User: What surface does this 64-residue minibinder cover on CdrR, a putative two-component response regulator from Helicobacter?

Target: MKKVHKGRLFLLEDDVPLHAVIADFLTRVGFEVQGAYESAQALSILSCESFDLLLLDVQVSGTDSFETLQTLRQLHITTPTIFISVLSDMTSLKKAFDLGASDYLKKPFDLEELQIRIERLLITQKVHIGPDCFYEGGTLNVRGQNFFLTSKEKQLLEFFLRHQNTILSSDQIIANVWSYESGVDDSTLRTYIKNLRKLLGKDIIQNVKGLGYCFKNPCV

Starting binder: MRTEEQLIREFLRLFAEYQEKYPDKGRLLKKINKEFMEKIANADIEEFDKNFDKIVDKLFGKLQ

Modelled complex:
């Protein structure tokens, strides 16, 4: 059973009561939340599944989450990440952003503040894709007319937006957008690419001979 | 003896190398990764550590 949600979040927090409070709140306001209590479990899940945003407590059992994020970045996983920490010194803050964190939130925090910071980072804000085109929250506006994307069209477009100007093979795209879904092949991907090209223009998603596809946003 | 986390980190380091080498085999690589994670989740870590190289060679050998 699948529900419509505002985004799929990952939470790494070893404090069980706090973990539950955060997960319950974010679920209630419309997110799908999956969690872990330790870094080994987080690495296992995050290397196999895609998320829209990561919430990583800096201090978890056995290791800090800075190393977790570093490992994910080595895998080219670029998911927006908020570190949550009791530590607020400049050394910790600088380390977080040098590793590519999107935000750093000090404990204790207001759950509404967390929600605001999450929503600022998700691709639900307007993203311009050329002079007369923008994407906002599952809706593509082209020359003033709104087009609602199917769930899979949304996921594909958002994957391209996270990897602009990167050559992505068909296998990379299918593995990250269709995960382990059976029956998905190059022809399925081509159909979705064709549908997006009808809306965006053929020059936005370019074939790269023998290698794959490249999303080239003229506004970048 | 390496911890579970250290074994996972070493595997993921190798996985990243294979991703760069075989950019067209993403689905097979994801299947290999999932198989590794299932094996280590169900394993005696001390025994897994002793057999780590064999396990990894067998998994990535599927790439040919």
């Amino acid at each position: 059973m699948k529900k419509v949600h505002k985004g799929r979040l990952f939470l790494l927090e070893d404090d069980v009561p706090l973990h539950a409070v955060i997960a319950d709140f974010l679920t209630r306001v419309g997110f799908e939340v999956q969690g872990a209590y330790e870094s080994a479990q987080a690495l296992s899940i995050l290397s196999c599944e895609s998320f829209d945003l990561l919430l990583l407590d800096v201090q978890v059992s056995g290791t800090d989450s800075f190393e977790t994020l570093q490992t994910l970045r080595q895998l080219h996983i670029t998911t927006p990440t908020i570190f949550i920490s009791v530590l607020s010194d400049m050394t910790s803050l600088k380390k977080a952003f040098d590793l590519g964190a999107s935000d750093y939130l000090k404990k204790p925090f207001d759950l509404e503040e967390l929600q605001i910071r999450i929503e600022r980072l998700l691709i639900t804000q307007k993203v311009h894709i050329g002079p007369d085109c923008f994407y906002e929250g599952g809706t593509l506006n082209v020359r003033g007319q709104n087009f609602f994307l199917t769930s899979k069209e949304k996921q594909l477009l958002e994957f391209f937006l996270r990897h602009q100007n990167t050559i992505l093979s068909s296998d990379q795209i299918i593995a990250n957008v269709w995960s382990y879904e059976s029956g998905v092949d190059d022809s399925t991907l081509r159909t979705y690419i064709k549908n997006l090209r009808k809306l965006l223009g053929k020059d936005i998603i370019q074939n790269v001979k023998g290698l794959g596809y490249c999303f080239k946003n003229p506004c970048v | 003896m390496r911890t579970e986390e250290q074994l996972i980190r070493e595997f993921l380091r190798l996985f990243a190398e294979y991703q760069e080498k075989y950019p067209d085999k993403g689905r097979l690589l994801k299947k290999i990764n999932k198989e590794f994670m299932e094996k280590i989740a169900n394993a005696d870590i001390e025994e897994f550590d002793k057999n780590f190289d064999k396990i990894v060679d067998k998994l990535f050998g599927k790439l040919q």

Model: Binder helix 1 lies across a helical patch formed by target Ala40, Leu43, Thr71 and Leu75. The following loop and helix 2 reach target Ser47 and the stretch from Ser169 to Val184. All structures and binding changes here are computed rather than measured.

User: The starting binder is our baseline. Its loop Asp24 grazes target Ser169 and Asp171, and Lys31 in helix 2 grazes target Tyr180. What happens to binding with Asp24→His and Lys31→Phe?

Model: Predicted binding gets much weaker. No reliable pose emerges, and such light contacts don't explain the loss.

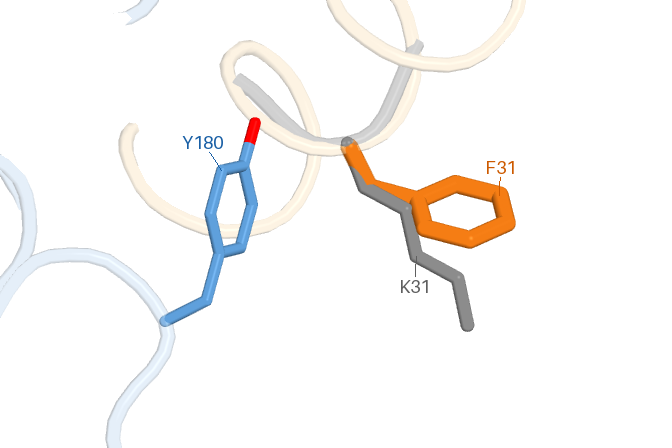
Lys31→Phe on the baseline pose near target Tyr180, with the old side chain gray, the new orange and the target blue. Each close-up shows one of several predicted models, with close polar atoms joined by dashes; the text follows the consensus of the predictions, so the two can differ.

User: In helix 1, Glu5 touches target Thr63 near the like-charged Glu67, and Gln19 brushes target Leu75. Up, down or flat for Glu5→Gln with Gln19→Tyr?

Model: Sharply down in the prediction, with no dependable pose. Any relief of charge repulsion is apparently outweighed.

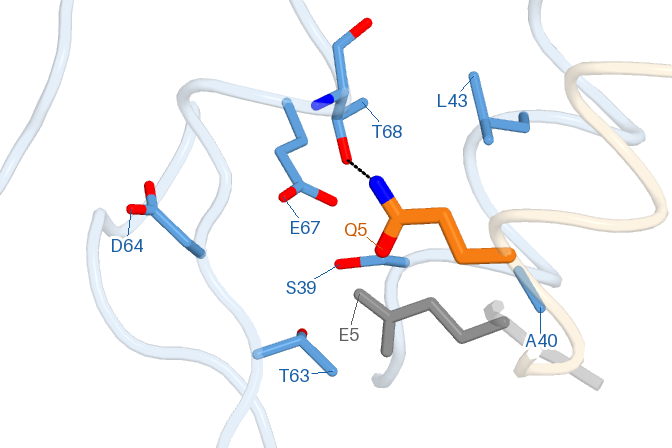
Glu5→Gln near target Thr63 and Glu67.

User: Loop Pro23's backbone hydrogen-bonds to target Ser169. Arg27 in helix 2 forms a salt bridge with target Asp171 and contacts Ile174, Ala175 and Val184. Do Pro23→Arg and Arg27→Glu leave binding intact?

Model: No, they impair predicted binding. The pose is uncertain, but glutamate could repel target Asp171.

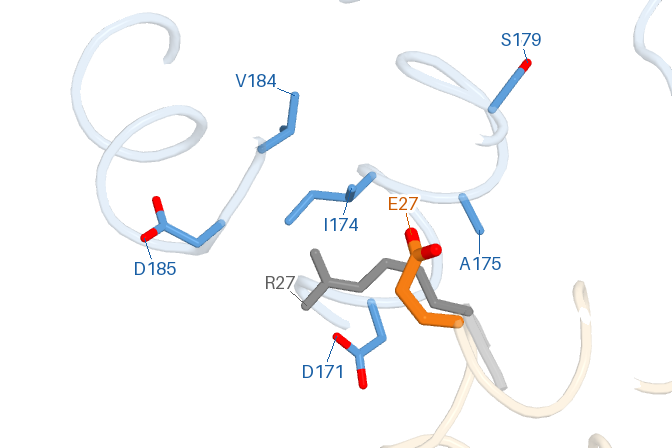
Arg27→Glu on the baseline pose near target Asp171, Ile174 and Ala175.

User: Arg9 in helix 1 rests on target Leu43, pairs with Glu67 and hydrogen-bonds to Thr71. Does Arg9→Gln, with Glu5→Asp beside target Thr63, do anything to binding?

Model: Yes, modelled binding weakens greatly, leaving no clear pose. Losing the salt bridge may contribute, as glutamine is uncharged.

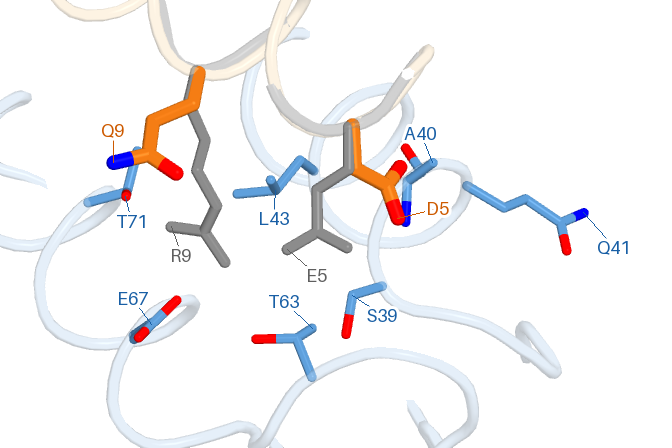
Glu5→Asp and Arg9→Gln on the baseline pose near target Thr63, Glu67 and Thr71.

User: In helix 1, Glu4 and Ile8 meet target Ala40, and the isoleucine also meets target Leu43. What happens with Glu4→Val and Ile8→Leu?

Model: Predicted binding gets weaker. The placement is unresolved, though leucine's different branching might fit this patch less well.

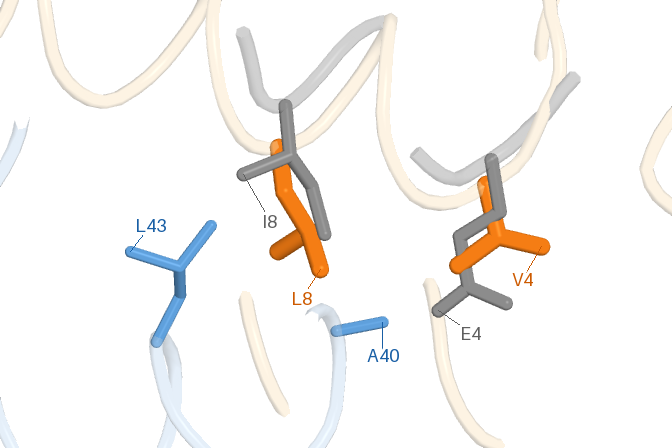
Glu4→Val and Ile8→Leu near target Ala40 and Leu43.

User: Asn33 in helix 2 hydrogen-bonds to target Ser47's backbone and side chain. Up, down or flat for Asn33→His, with Lys31→Ala beside target Tyr180?

Model: Down, by the prediction, without a trustworthy pose. A histidine ring may not reproduce the amide's hydrogen bonds.

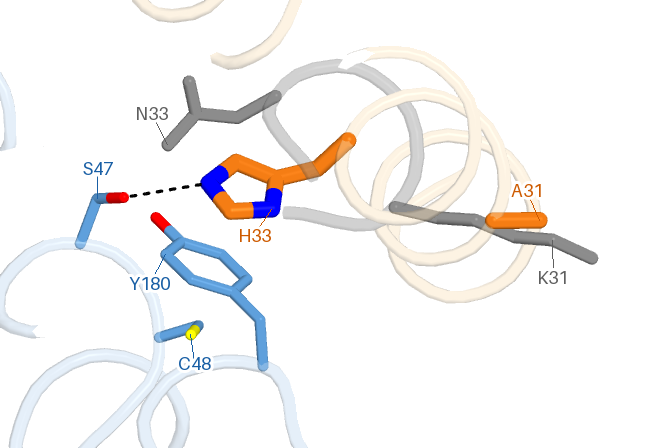
Asn33→His and Lys31→Ala near target Ser47 and Tyr180.

User: Lys34 in helix 2 leans on target Tyr180, while Arg9 pairs with target Glu67. Do Arg9→Gln and Lys34→Asp leave binding intact?

Model: No, computed binding is badly impaired, and the pose is unclear. Both Arg9→Gln variants fall steeply, which implicates that substitution without isolating it.

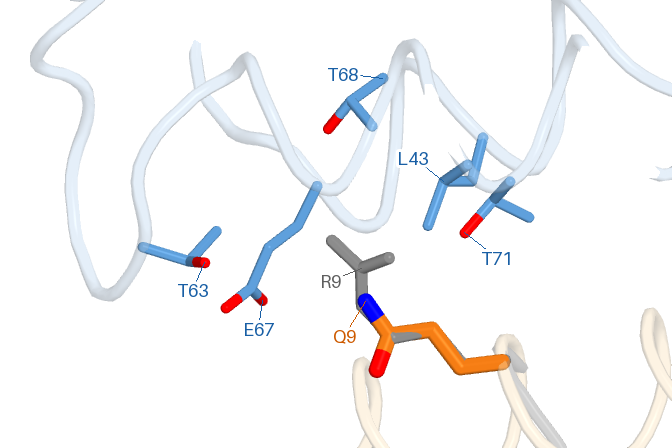
Arg9→Gln on the baseline pose near target Leu43, Glu67 and Thr71.

User: Ala16 in helix 1 skims target Gln74 and Leu75. Does Ala16→Gly, with Asn33→Asp at the target Ser47 contact, do anything?

Model: Yes, it greatly weakens predicted binding, with no settled pose. Glycine may loosen the helix, and aspartate lacks asparagine's side-chain hydrogen-bond donor.

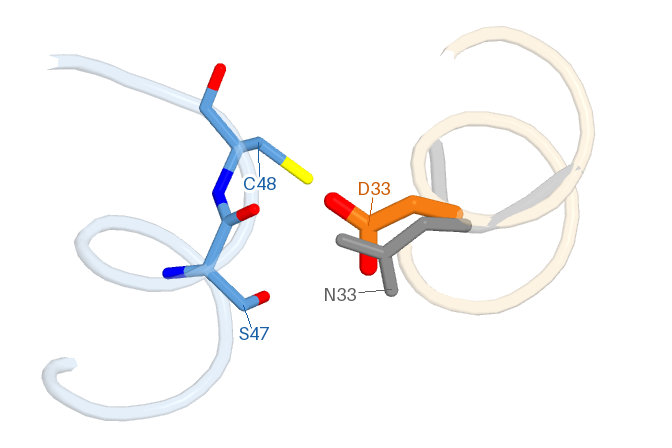
Asn33→Asp on the baseline pose near target Ser47 and Cys48.

User: What happens with Asp24→Thr, at the light contact with target Ser169 and Asp171, and Lys34→Glu, where lysine meets target Tyr180?

Model: Binding is expected to weaken. The new contacts are uncertain, but lysine may suit that aromatic ring better than an acid does.

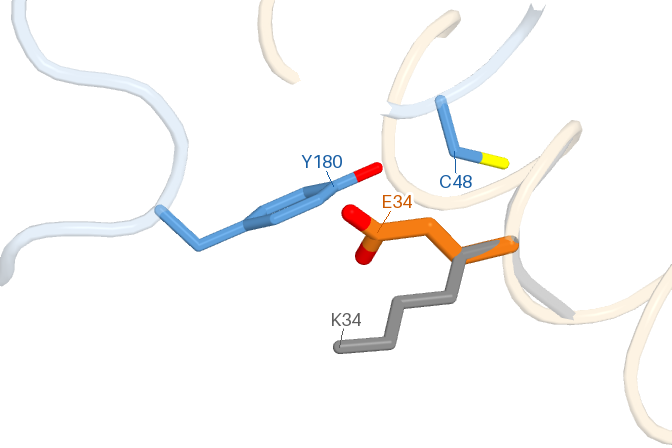
Lys34→Glu on the baseline pose near target Cys48 and Tyr180.

User: Up, down or flat for Glu4→Gln, against target Ala40, with Asp24→Glu, where aspartate grazes target Ser169 and Asp171?

Model: Up in the prediction, so this variant becomes the baseline. Gln4 still meets target Ala40, while Glu24 has no steady contact. Binder Glu5 gains packing against target Ala40, and Arg9 a hydrogen bond to target Thr68. Helix 1 may sit better, though neither substitution can take sole credit.

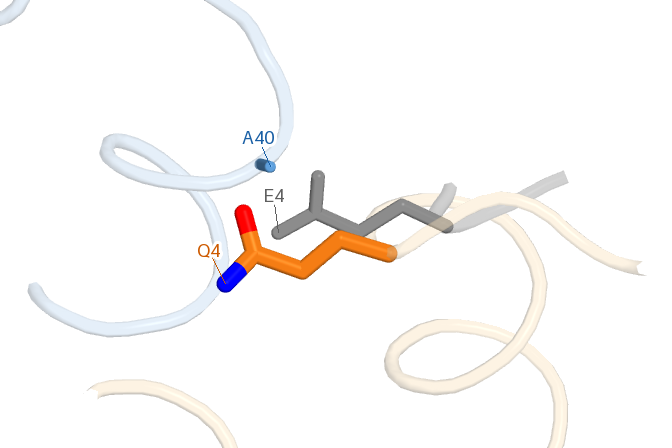
Glu4→Gln beside target Ala40.

User: On this baseline, Phe15 in helix 1 rests on target Leu75, and Asn33 still bonds to target Ser47. Do Phe15→Leu and Asn33→Gln leave binding intact?

Model: No, predicted binding drops steeply, with no reliable pose. The longer glutamine may misplace its amide, or leucine may alter the packing.

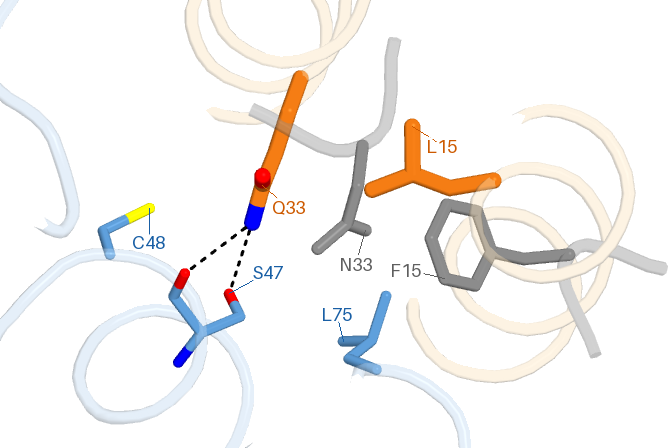
Phe15→Leu and Asn33→Gln near target Leu75 and Ser47.

User: Leu12 in helix 1 nestles among target Leu43, Ser47, Thr71 and Leu75. Binder Arg27 now only brushes target Val184. Do Leu12→His and Arg27→Tyr do anything?

Model: Yes, modelled binding is far weaker. The pose is unresolved, but polar histidine probably suits this largely nonpolar patch poorly.

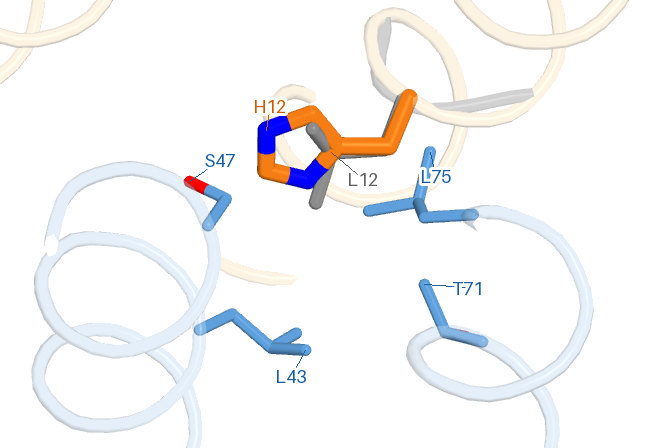
Leu12→His on the baseline pose among target Leu43, Ser47, Thr71 and Leu75.

User: What happens with Leu12→Val in that same patch, plus Ala16→Leu where alanine skims target Gln74 and Leu75?

Model: Predicted binding gets much weaker, without a clear placement. Valine may underfill the patch, while the added leucine could crowd its edge.

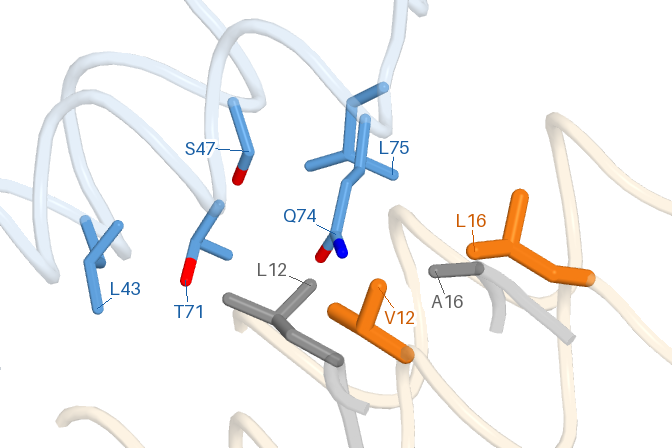
Leu12→Val and Ala16→Leu near target Leu43, Gln74 and Leu75.

User: Gln4 touches target Ala40, and Arg27 grazes target Val184. Up, down or flat for Gln4→Ile with Arg27→Lys?

Model: Down, as computed. Ile4 keeps the contact with target Ala40, but Lys27 finds no steady partner. Lysine's shorter reach might matter, although so small a contact change explains little.

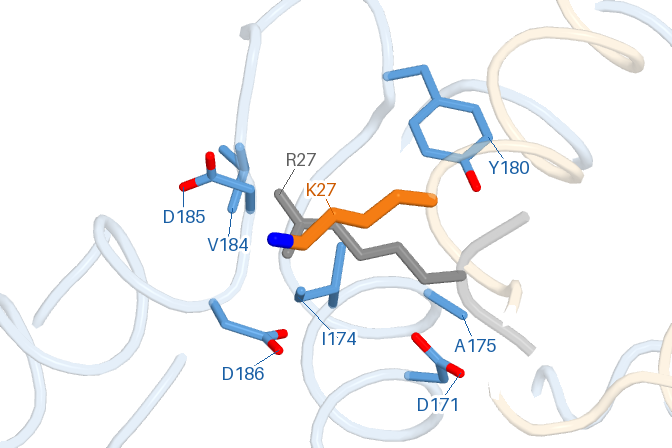
Arg27→Lys near target Asp171 and Val184.

User: Met37 in helix 2 lies against target Ser44 and Cys48. Does Met37→Ser, with Asn33→Gln at the target Ser47 contact, leave binding intact?

Model: No, it severely impairs predicted binding, and no dependable pose remains. Serine probably loses methionine's packing, and glutamine may again misplace the amide.

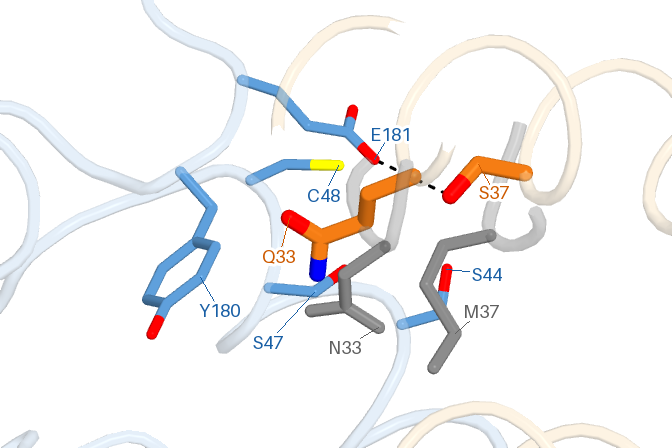
Asn33→Gln and Met37→Ser near target Ser44, Ser47 and Cys48.

User: Glu5 now sits against target Ser39 and Ala40. Does Glu5→Asp, with Arg27→His at the faint target Val184 contact, do anything?

Model: Yes, it weakens computed binding greatly. The contacts are uncertain, but both shorter side chains may fall short of the target.

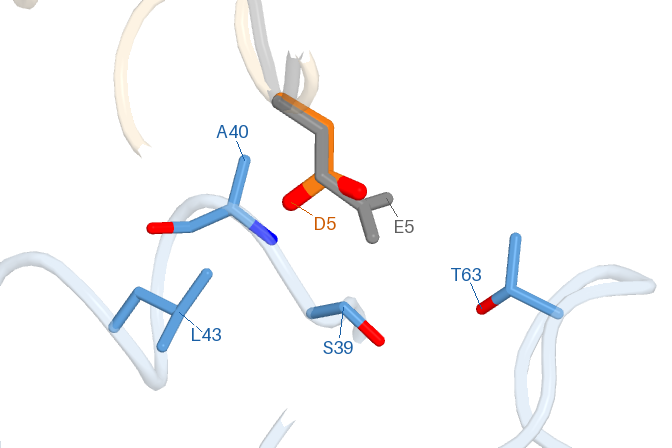
Glu5→Asp on the baseline pose near target Ser39 and Ala40.

User: Gly26 in helix 2 has no steady target contact, and Phe15 rests on target Leu75. What happens with Phe15→Leu and Gly26→Ala?

Model: Predicted binding improves greatly, making this the baseline. Leu15 stays against target Leu75, and binder Ala16 now presses on target Gln74. Binder Ala26 meets target Gln172, and its backbone hydrogen-bonds to target Asp171. Alanine may steady helix 2, though its effect isn't isolated. The result also points to Asn33→Gln as the likelier cause of the earlier loss alongside Phe15→Leu.

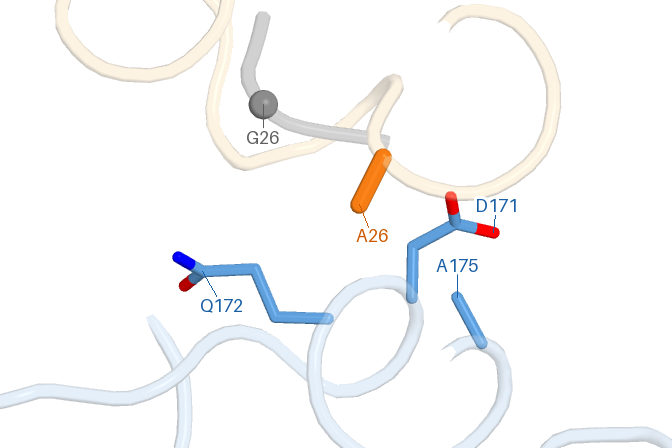
Gly26→Ala near target Asp171, Gln172 and Ala175.

User: Which design ranks best overall?

Model: That one, carrying Glu4→Gln, Phe15→Leu, Asp24→Glu and Gly26→Ala. Its interface is confidently modelled, and its predicted binding is far better than the start's.

Final binder: MRTQEQLIREFLRLLAEYQEKYPEKARLLKKINKEFMEKIANADIEEFDKNFDKIVDKLFGKLQ

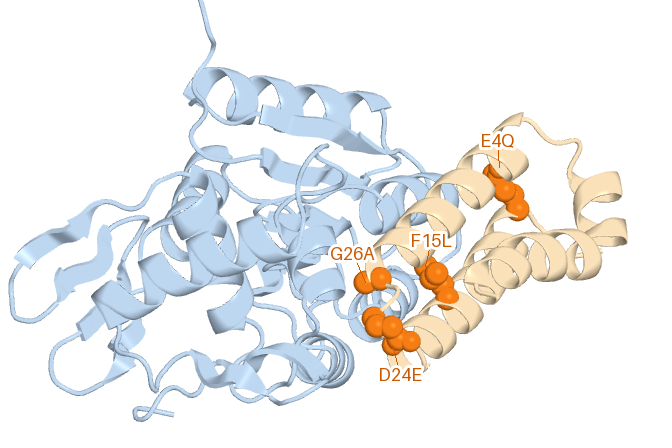
The final complex, with the target pale blue, the binder pale orange and side chains that differ from the start as orange spheres.

User: So what does this target want from a binder?

Model: The substitutions come in pairs, so preferences at single positions are inferences. On helix 1, the predictions favor aliphatic Ile8, Leu12 and Leu15 across target Ala40, Leu43 and Leu75, flanked by neutral Gln4, full-length Glu5 and small Ala16. Binder Arg9 supplies long-reaching hydrogen bonds to target Glu67, Thr68 and Thr71.

On helix 2, they favor Ala26 and Arg27 beside target Asp171, Asn33's short amide at target Ser47, and Met37's nonpolar chain against target Ser44 and Cys48. They disfavor acids at binder positions 27, 33 and 34, a polar or smaller residue at 12, and replacing Arg9 or Asn33, even with glutamine.